# Designing a minibinder for a bacterial DUF2958 domain-containing protein

Target sequence: MKMMTKELVSAFAKQGDTDGKGEEKTQVLAHFFTGSWDWWATEYDPKDRVFFGLVKGFEVELGSFSLDELEQNSCNVKPFGGVERDLYWQPKSLAEVRRSINGNGR

Starting binder: SWREMIENFSPQFVAALFTAYVEGALRAGDLDIMRELYGAAERILERFPDDPIAPHIRELREQLREALNQ

Computed backbone of the complex, before any changes:
């Protein structure tokens, strides 16, 4: 599976910098996961090959993460514990993602 | 190998993959893999002693220790 596609590069370029948009209007364009860890990407810098988004690991926090690291640790290379791209991901707002992490929280 | 992983990847990705391996080893009851992961935890903590992942790696190490003493 590919961790990045031409379609995704175009979608990230179209959204651009999300600073100042607010989380209800910021779209999560890709979702990556392994085990209990999730990466929800809202921005991508093609020069540095770095995403920005929400990371759920030991904590839930915004941060940067590397496409090169996702590719080098993907299920294509690691038969166990490899990172997968959610192939059924439907774009939704960052606010919606945070609500889903909190479960059925009001 | 864990040594190569720890040396070549960010603490974030090292922690993510280590967590997945620990969860899998505990579920499978694989004592040899648990012992290997205990050693890997020690190396992670040597490499990233002050990183925010360190308290969580210590917790995973304790889970491995408890399971190995069953």
């Amino acid at each position: 599976m590919k961790m990045m596609t031409k379609e995704l590069v175009s979608a990230f370029a179209k959204q651009g910098d999300t600073d100042g948009k607010g989380e209800e209007k910021t779209q999560v364009l890709a979702h990556f996961f392994t085990g209990s860890w999730d990466w929800w990407a809202t921005e991508y810098d093609p020069k540095d090959r770095v995403f920005f988004g929400l990371v759920k690991g030991f904590e839930v926090e915004l941060g940067s993460f590397s496409l090169d690291e996702l590719e080098q640790n993907s299920c294509n290379v690691k038969p166990f514990g490899g990172v997968e791209r959610d192939l059924y991901w439907q774009p939704k707002s960052l606010a919606e993602v945070r609500r889903s992490i909190n479960g059925n929280g009001r | 190998s864990w040594r190569e992983m720890i040396e070549n990847f960010s603490p974030q990705f090292v922690a993510a993959l280590f967590t997945a391996y620990v969860e899998g080893a505990l579920r499978a009851g694989d004592l040899d893999i648990m012992r290997e992961l205990y050693g890997a935890a020690e190396r992670i903590l040597e490499r990233f002693p002050d990183d925010p992942i360190a308290p969580h790696i210590r917790e995973l190490r304790e889970q491995l220790r408890e399971a190995l003493n069953q």

All structures and binding effects described here are computed predictions, not experimental measurements.

## S10N, A16M and H56M

What happens when the binder takes S10N in its first loop, A16M in helix 2 and H56M in helix 4? The combination is predicted to be severely damaging, leaving no reliable binding pose. Originally, S10 hydrogen-bonds to target E69, A16 lies against target W37 and W39, and H56 touches target F58. Methionine may crowd the tryptophans, but the mutations cannot be judged separately.

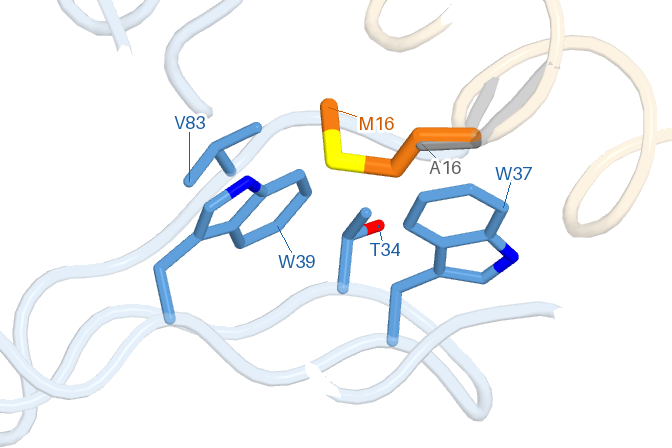
A16M near target T34, W37, W39 and V83, overlaid on the earlier pose, with the old side chain gray, the new one orange and target residues blue. The close-ups each come from a single predicted structure, whose polar contacts are dashed; the text counts only contacts that most of the models share.

## H56V

Can valine replace the binder's histidine in helix 4? H56V is predicted to be very damaging. The model no longer places the binder with confidence, suggesting that a short, branched side chain cannot stand in for the histidine ring against target F58.

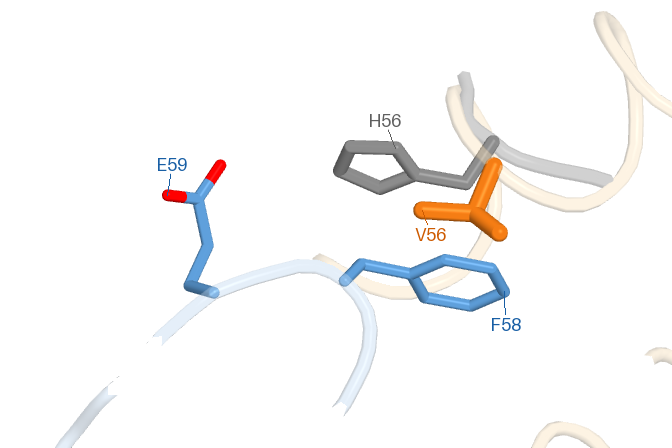
H56V overlaid on the earlier pose, beside target F58 and E59.

## M5S, S10L and L17V

How does the binder fare with M5S in helix 1, S10L in the loop and L17V in helix 2? Together they are predicted to be highly damaging, and the pose becomes uncertain. Leucine lacks the hydroxyl S10 offers target E69, while the other mutations shorten side chains resting on target K78 and, for L17, N73. Any of these could matter.

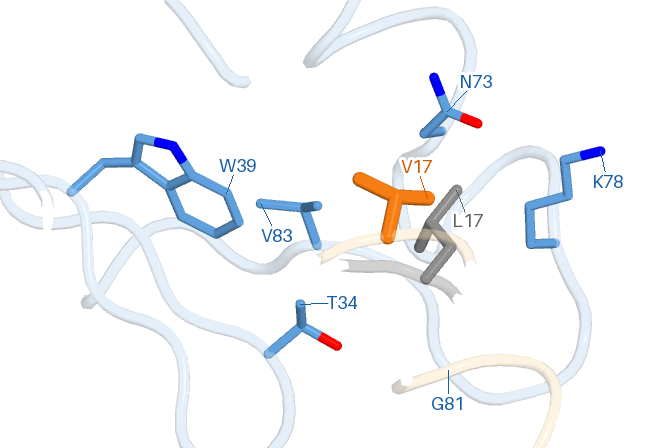
L17V with target T34, W39, N73, K78, G81 and V83.

## Q12M

Which suits position 12 in binder helix 2, glutamine or methionine? Q12M is predicted to be advantageous and enters the working design. A hydrogen bond to target W39 gives way to packing against the same residue, so a flexible nonpolar chain may fit this aromatic surface better.

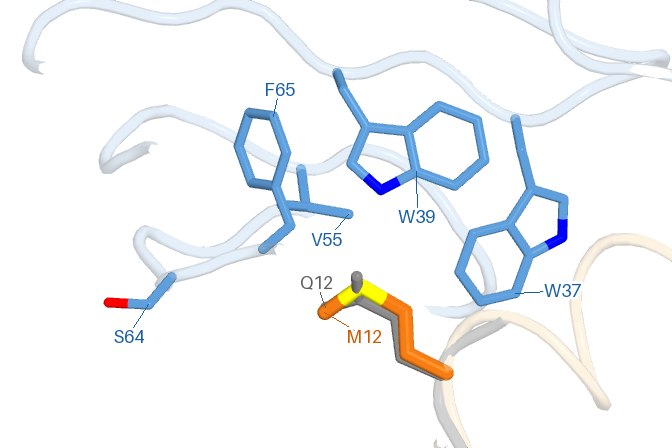
Q12M among target W37, W39, V55, S64 and F65.

## A16G

What does removing a methyl group from binder helix 2 do? The prediction for A16G is severely damaging, with no dependable pose. Glycine has no side chain to set against target W37 and W39 and also favors helices less than alanine, either of which could explain the result.

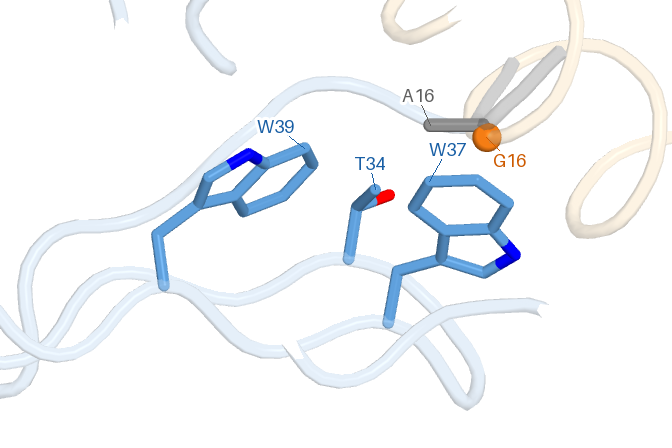
A16G beside target T34, W37 and W39.

## M5F and Y21Q

What if the binder gains a ring in helix 1 through M5F and loses one in helix 2 through Y21Q? The pair is predicted to be advantageous and joins the working design. F5 keeps methionine's contact with target K78 and adds N73. Q21 preserves tyrosine's packing and backbone hydrogen bond at target F80, while also touching K78 and bonding to the G81 backbone.

Elsewhere, binder W2, F13 and A25 gain contacts, while M12 leaves target W39 and L17 leaves K78. Neither mutation can take sole credit.

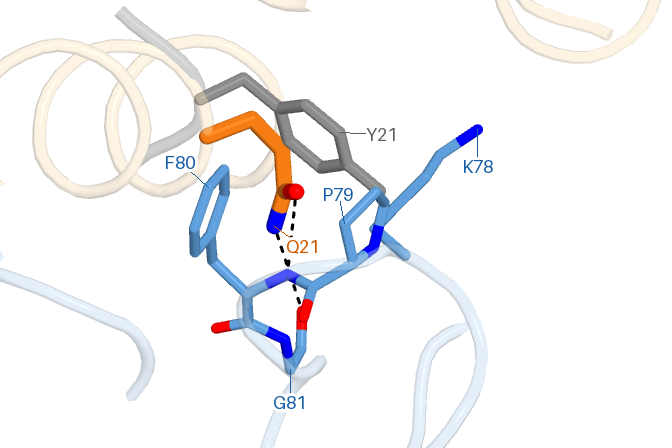
Y21Q beside target K78, P79, F80 and G81.

## Q21Y and G24M

How does restoring tyrosine with Q21Y work alongside G24M, a turn further along binder helix 2? This variant is predicted to be damaging. M24 packs against target F80, which glycine only grazes, but Y21 lacks glutamine's K78 contact and G81 hydrogen bond. Binder F5 and L17 also leave target N73. The added packing apparently does not offset these losses.

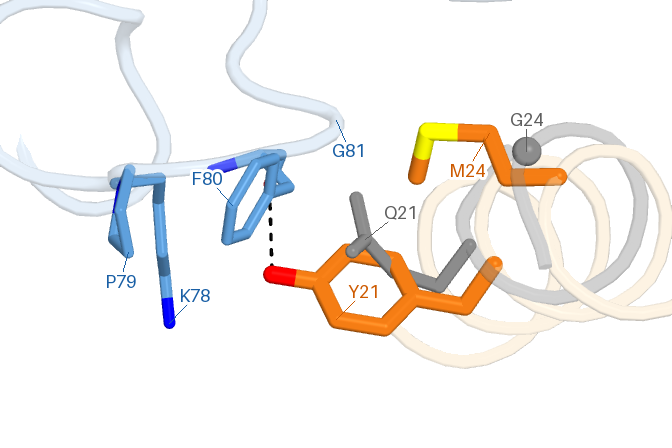
Q21Y and G24M with target K78, P79, F80 and G81.

## F5R

Does a positive charge suit position 5 in binder helix 1? F5R is predicted to be strongly damaging. Phenylalanine rests on target N73 and K78, whereas arginine finds no stable partner, perhaps because the lysine repels it. Binder W2 and Q21 also lose K78, and Q21 loses its bond to target G81.

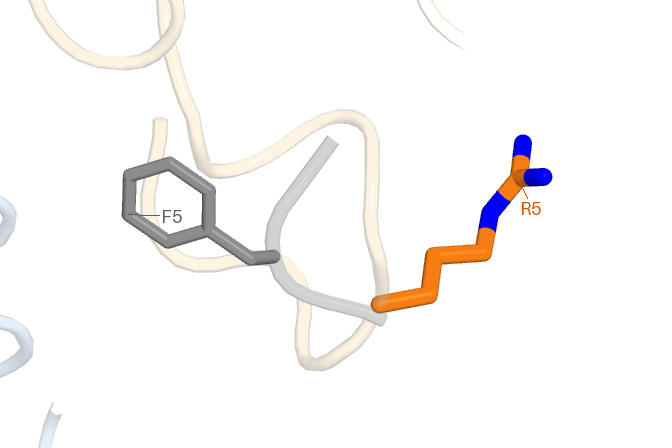
F5R, with the old binder overlaid on the new pose and no target residue close enough to draw.

## F13M

What comes of trading a ring for a flexible chain early in binder helix 2? F13M is predicted to be advantageous, so the working design adopts it. Methionine retains target E69 and L70, gives up W39 and F65, and reaches N73. It may settle more easily against the target's helix, though with binder W2, F5 and Q21 also shedding contacts, the gain has no clear explanation.

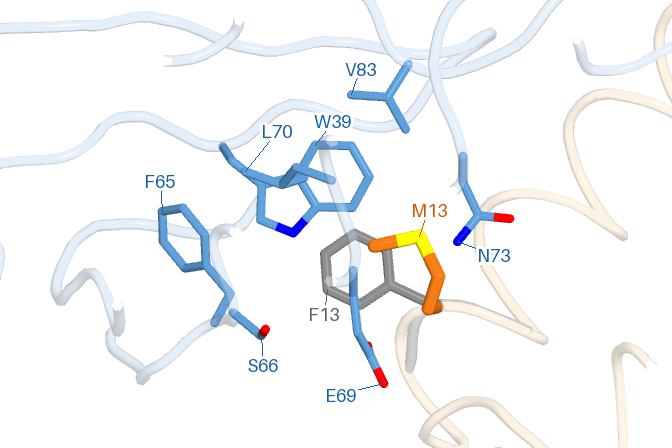
F13M with target W39, F65, S66, E69, L70, N73 and V83.

## L17T, A20S and A25M

How do L17T, A20S and A25M act together in binder helix 2? They are predicted to be very damaging. T17 hydrogen-bonds to target N73 in place of leucine's packing on N73 and V77. S20 only brushes target T34 and G35, where alanine sits against T34, and M25 loses alanine's contact with target F80. Binder Q21 and E23 also lose bonds to the target backbone. Lost nonpolar packing is a plausible cause, but no single mutation is isolated.

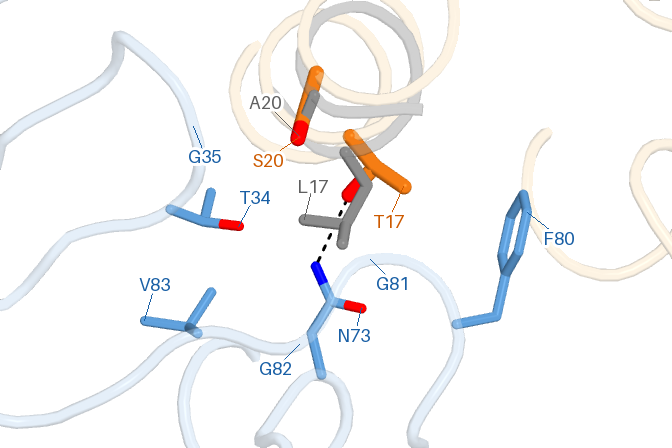
L17T and A20S near target T34, G35, N73, F80 and G81.

## E23L

Is leucine interchangeable with glutamate at position 23 of binder helix 2? The model predicts E23L to be severely damaging. Glutamate hydrogen-bonds to both the side chain and backbone of target S36. Leucine's side chain can do neither and hardly reaches the serine, which suggests this loop needs a polar partner.

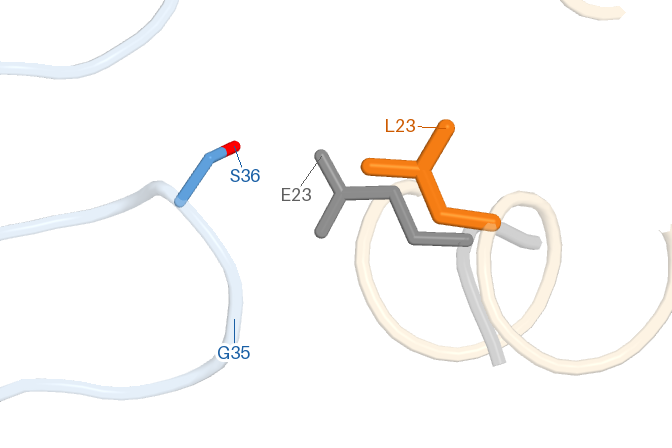
E23L beside target G35 and S36.

## I6V, L17I and L60I

What follows from the conservative mutations I6V, L17I and L60I in binder helices 1, 2 and 4? The set is predicted to be advantageous and is carried into the working design. Position 6 still has no lasting target contact, I17 keeps target N73 and V77, and I60 keeps target F58. Binder F5 regains N73. A subtle improvement in fit is possible, but the contacts do not identify its source.

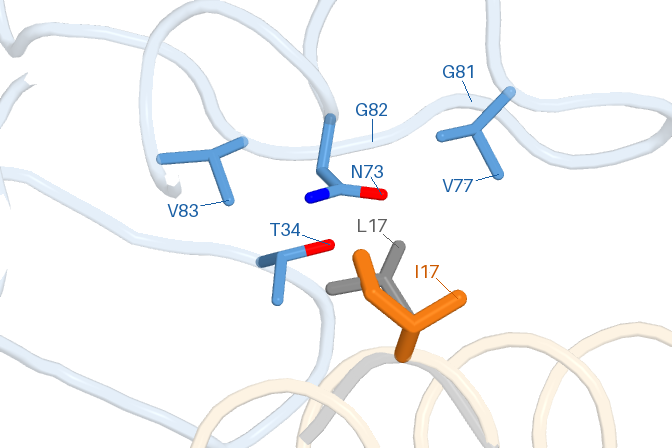
L17I with target T34, N73, V77, G81, G82 and V83.

## A28F

What does a large ring do at position 28 of binder helix 2? A28F is predicted to be tolerated, with essentially no change, and the working design keeps alanine. Either residue touches target F80, but binder I33 loses that contact in the variant, so the ring may simply replace existing packing.

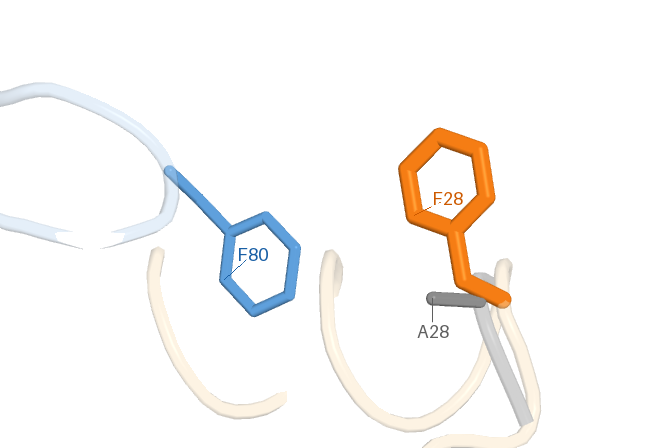
A28F next to target F80.

## A16V, E23D and I53V

How does the binder respond to A16V and E23D in helix 2, plus I53V in helix 4? The predicted effect is strongly damaging. V16 still meets target W37 and W39, and V53 still meets F58, but D23 loses glutamate's bonds to target S36. Binder T19 gains contacts, while M13 leaves target L70 and I17 leaves N73 and V77. Aspartate may be too short, or valine may displace helix 2.

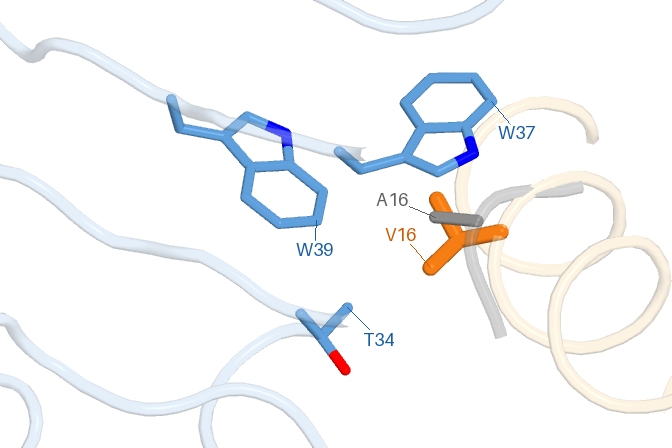
A16V with target T34, W37 and W39.

## T19P, H56L and I57V

What results from T19P in binder helix 2 with H56L and I57V in helix 4? This combination is predicted to be highly damaging. Position 19 loses target W37, positions 56 and 57 lose target F58, and binder F9 leaves target E69 and Q72, although some contacts form elsewhere. Proline can distort a helix, but the helix 4 mutations may also contribute.

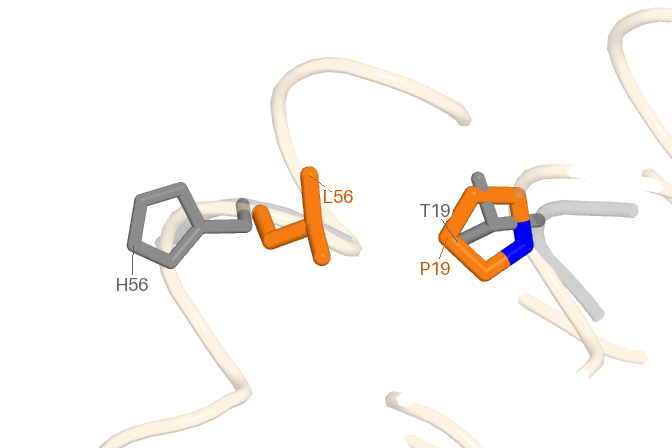
T19P and H56L, with the old binder overlaid on the new pose and no target residue near enough to show.

## A16L

How does leucine compare with alanine at position 16 of binder helix 2? A16L is predicted to be severely damaging. Leucine keeps target W37 and W39 and adds T34, yet binder T19 loses W37, A20 loses T34 and F9 loses target N73. The extra bulk probably props the helix away from the surface. Given the glycine result, alanine appears to be the size that fits.

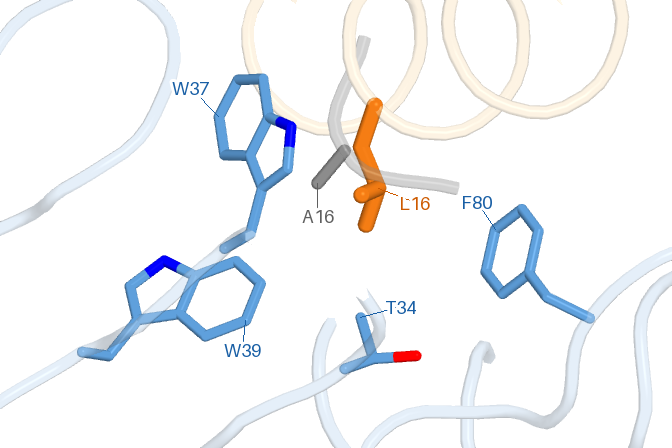
A16L among target T34, W37, W39 and F80.

## Q21Y

What does tyrosine do at binder position 21 without an accompanying mutation? Q21Y is predicted to be damaging. It keeps the packing and backbone bond at target F80 but drops the bond to G81, and several other contacts shift. Glutamine's amide, which can both donate and accept hydrogen bonds, seems better matched to this loop.

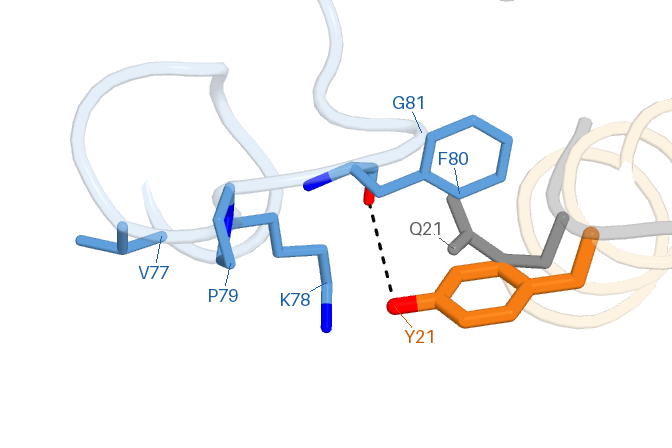
Q21Y with target V77, K78, P79, F80 and G81.

## A15K, Q21L and E23K

What is the effect of A15K, Q21L and E23K in binder helix 2? Very damaging is the prediction, and no trustworthy pose emerges. Lysine replaces the small alanine against target W37 and F58, leucine removes the amide facing target F80 and G81, and the charge facing target S36 is reversed. Each is a plausible cause.

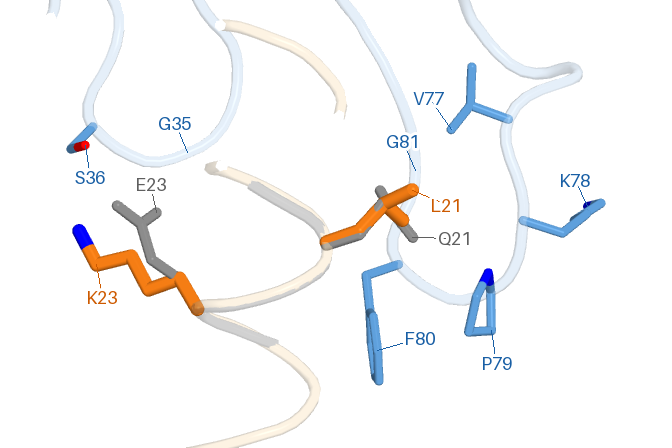
Q21L and E23K overlaid on the earlier pose, near target G35, S36, F80 and G81.

## What this target wants from a binder

The best design carries M5F, I6V, Q12M, F13M, L17I, Y21Q and L60I. It is predicted to bind far better than the start, with a confidently modelled interface.

Final binder: SWREFVENFSPMMVAAIFTAQVEGALRAGDLDIMRELYGAAERILERFPDDPIAPHIREIREQLREALNQ

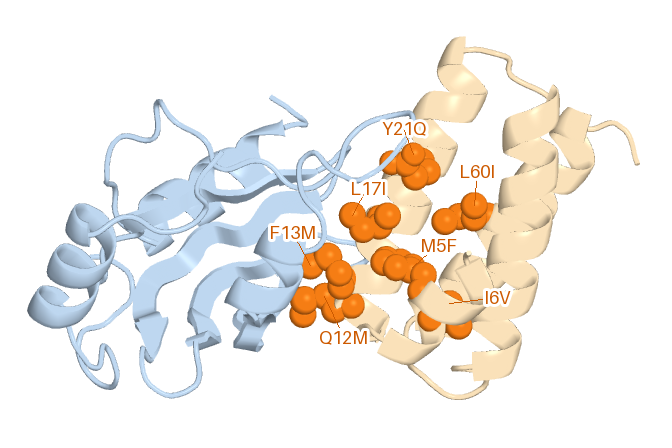
The final complex, with the target pale blue, the binder pale orange and side chains that differ from the start as orange spheres.

The predictions favor a largely nonpolar binder face centered on helix 2. Alanine suits position 16 against target W37 and W39, flanked by small A15, T19 and A20. Flexible methionines suit position 12, which ends up on target V55, and position 13, on target E69, L70 and N73. Binder F5, F9 and I17 also cover N73. Binder I53, H56, I57 and I60 surround target F58, while A25, A28 and I33 meet target F80.

The favored polar residues are glutamine at 21 for the target's F80 and G81 backbone, and glutamate at 23 for target S36. Binder S10 bonds to target E69, though it is never changed alone.

The predictions argue against shrinking or enlarging A16, and against arginine at 5, tyrosine at 21, leucine at 23 and valine at 56. A larger ring at 28 brings no expected gain.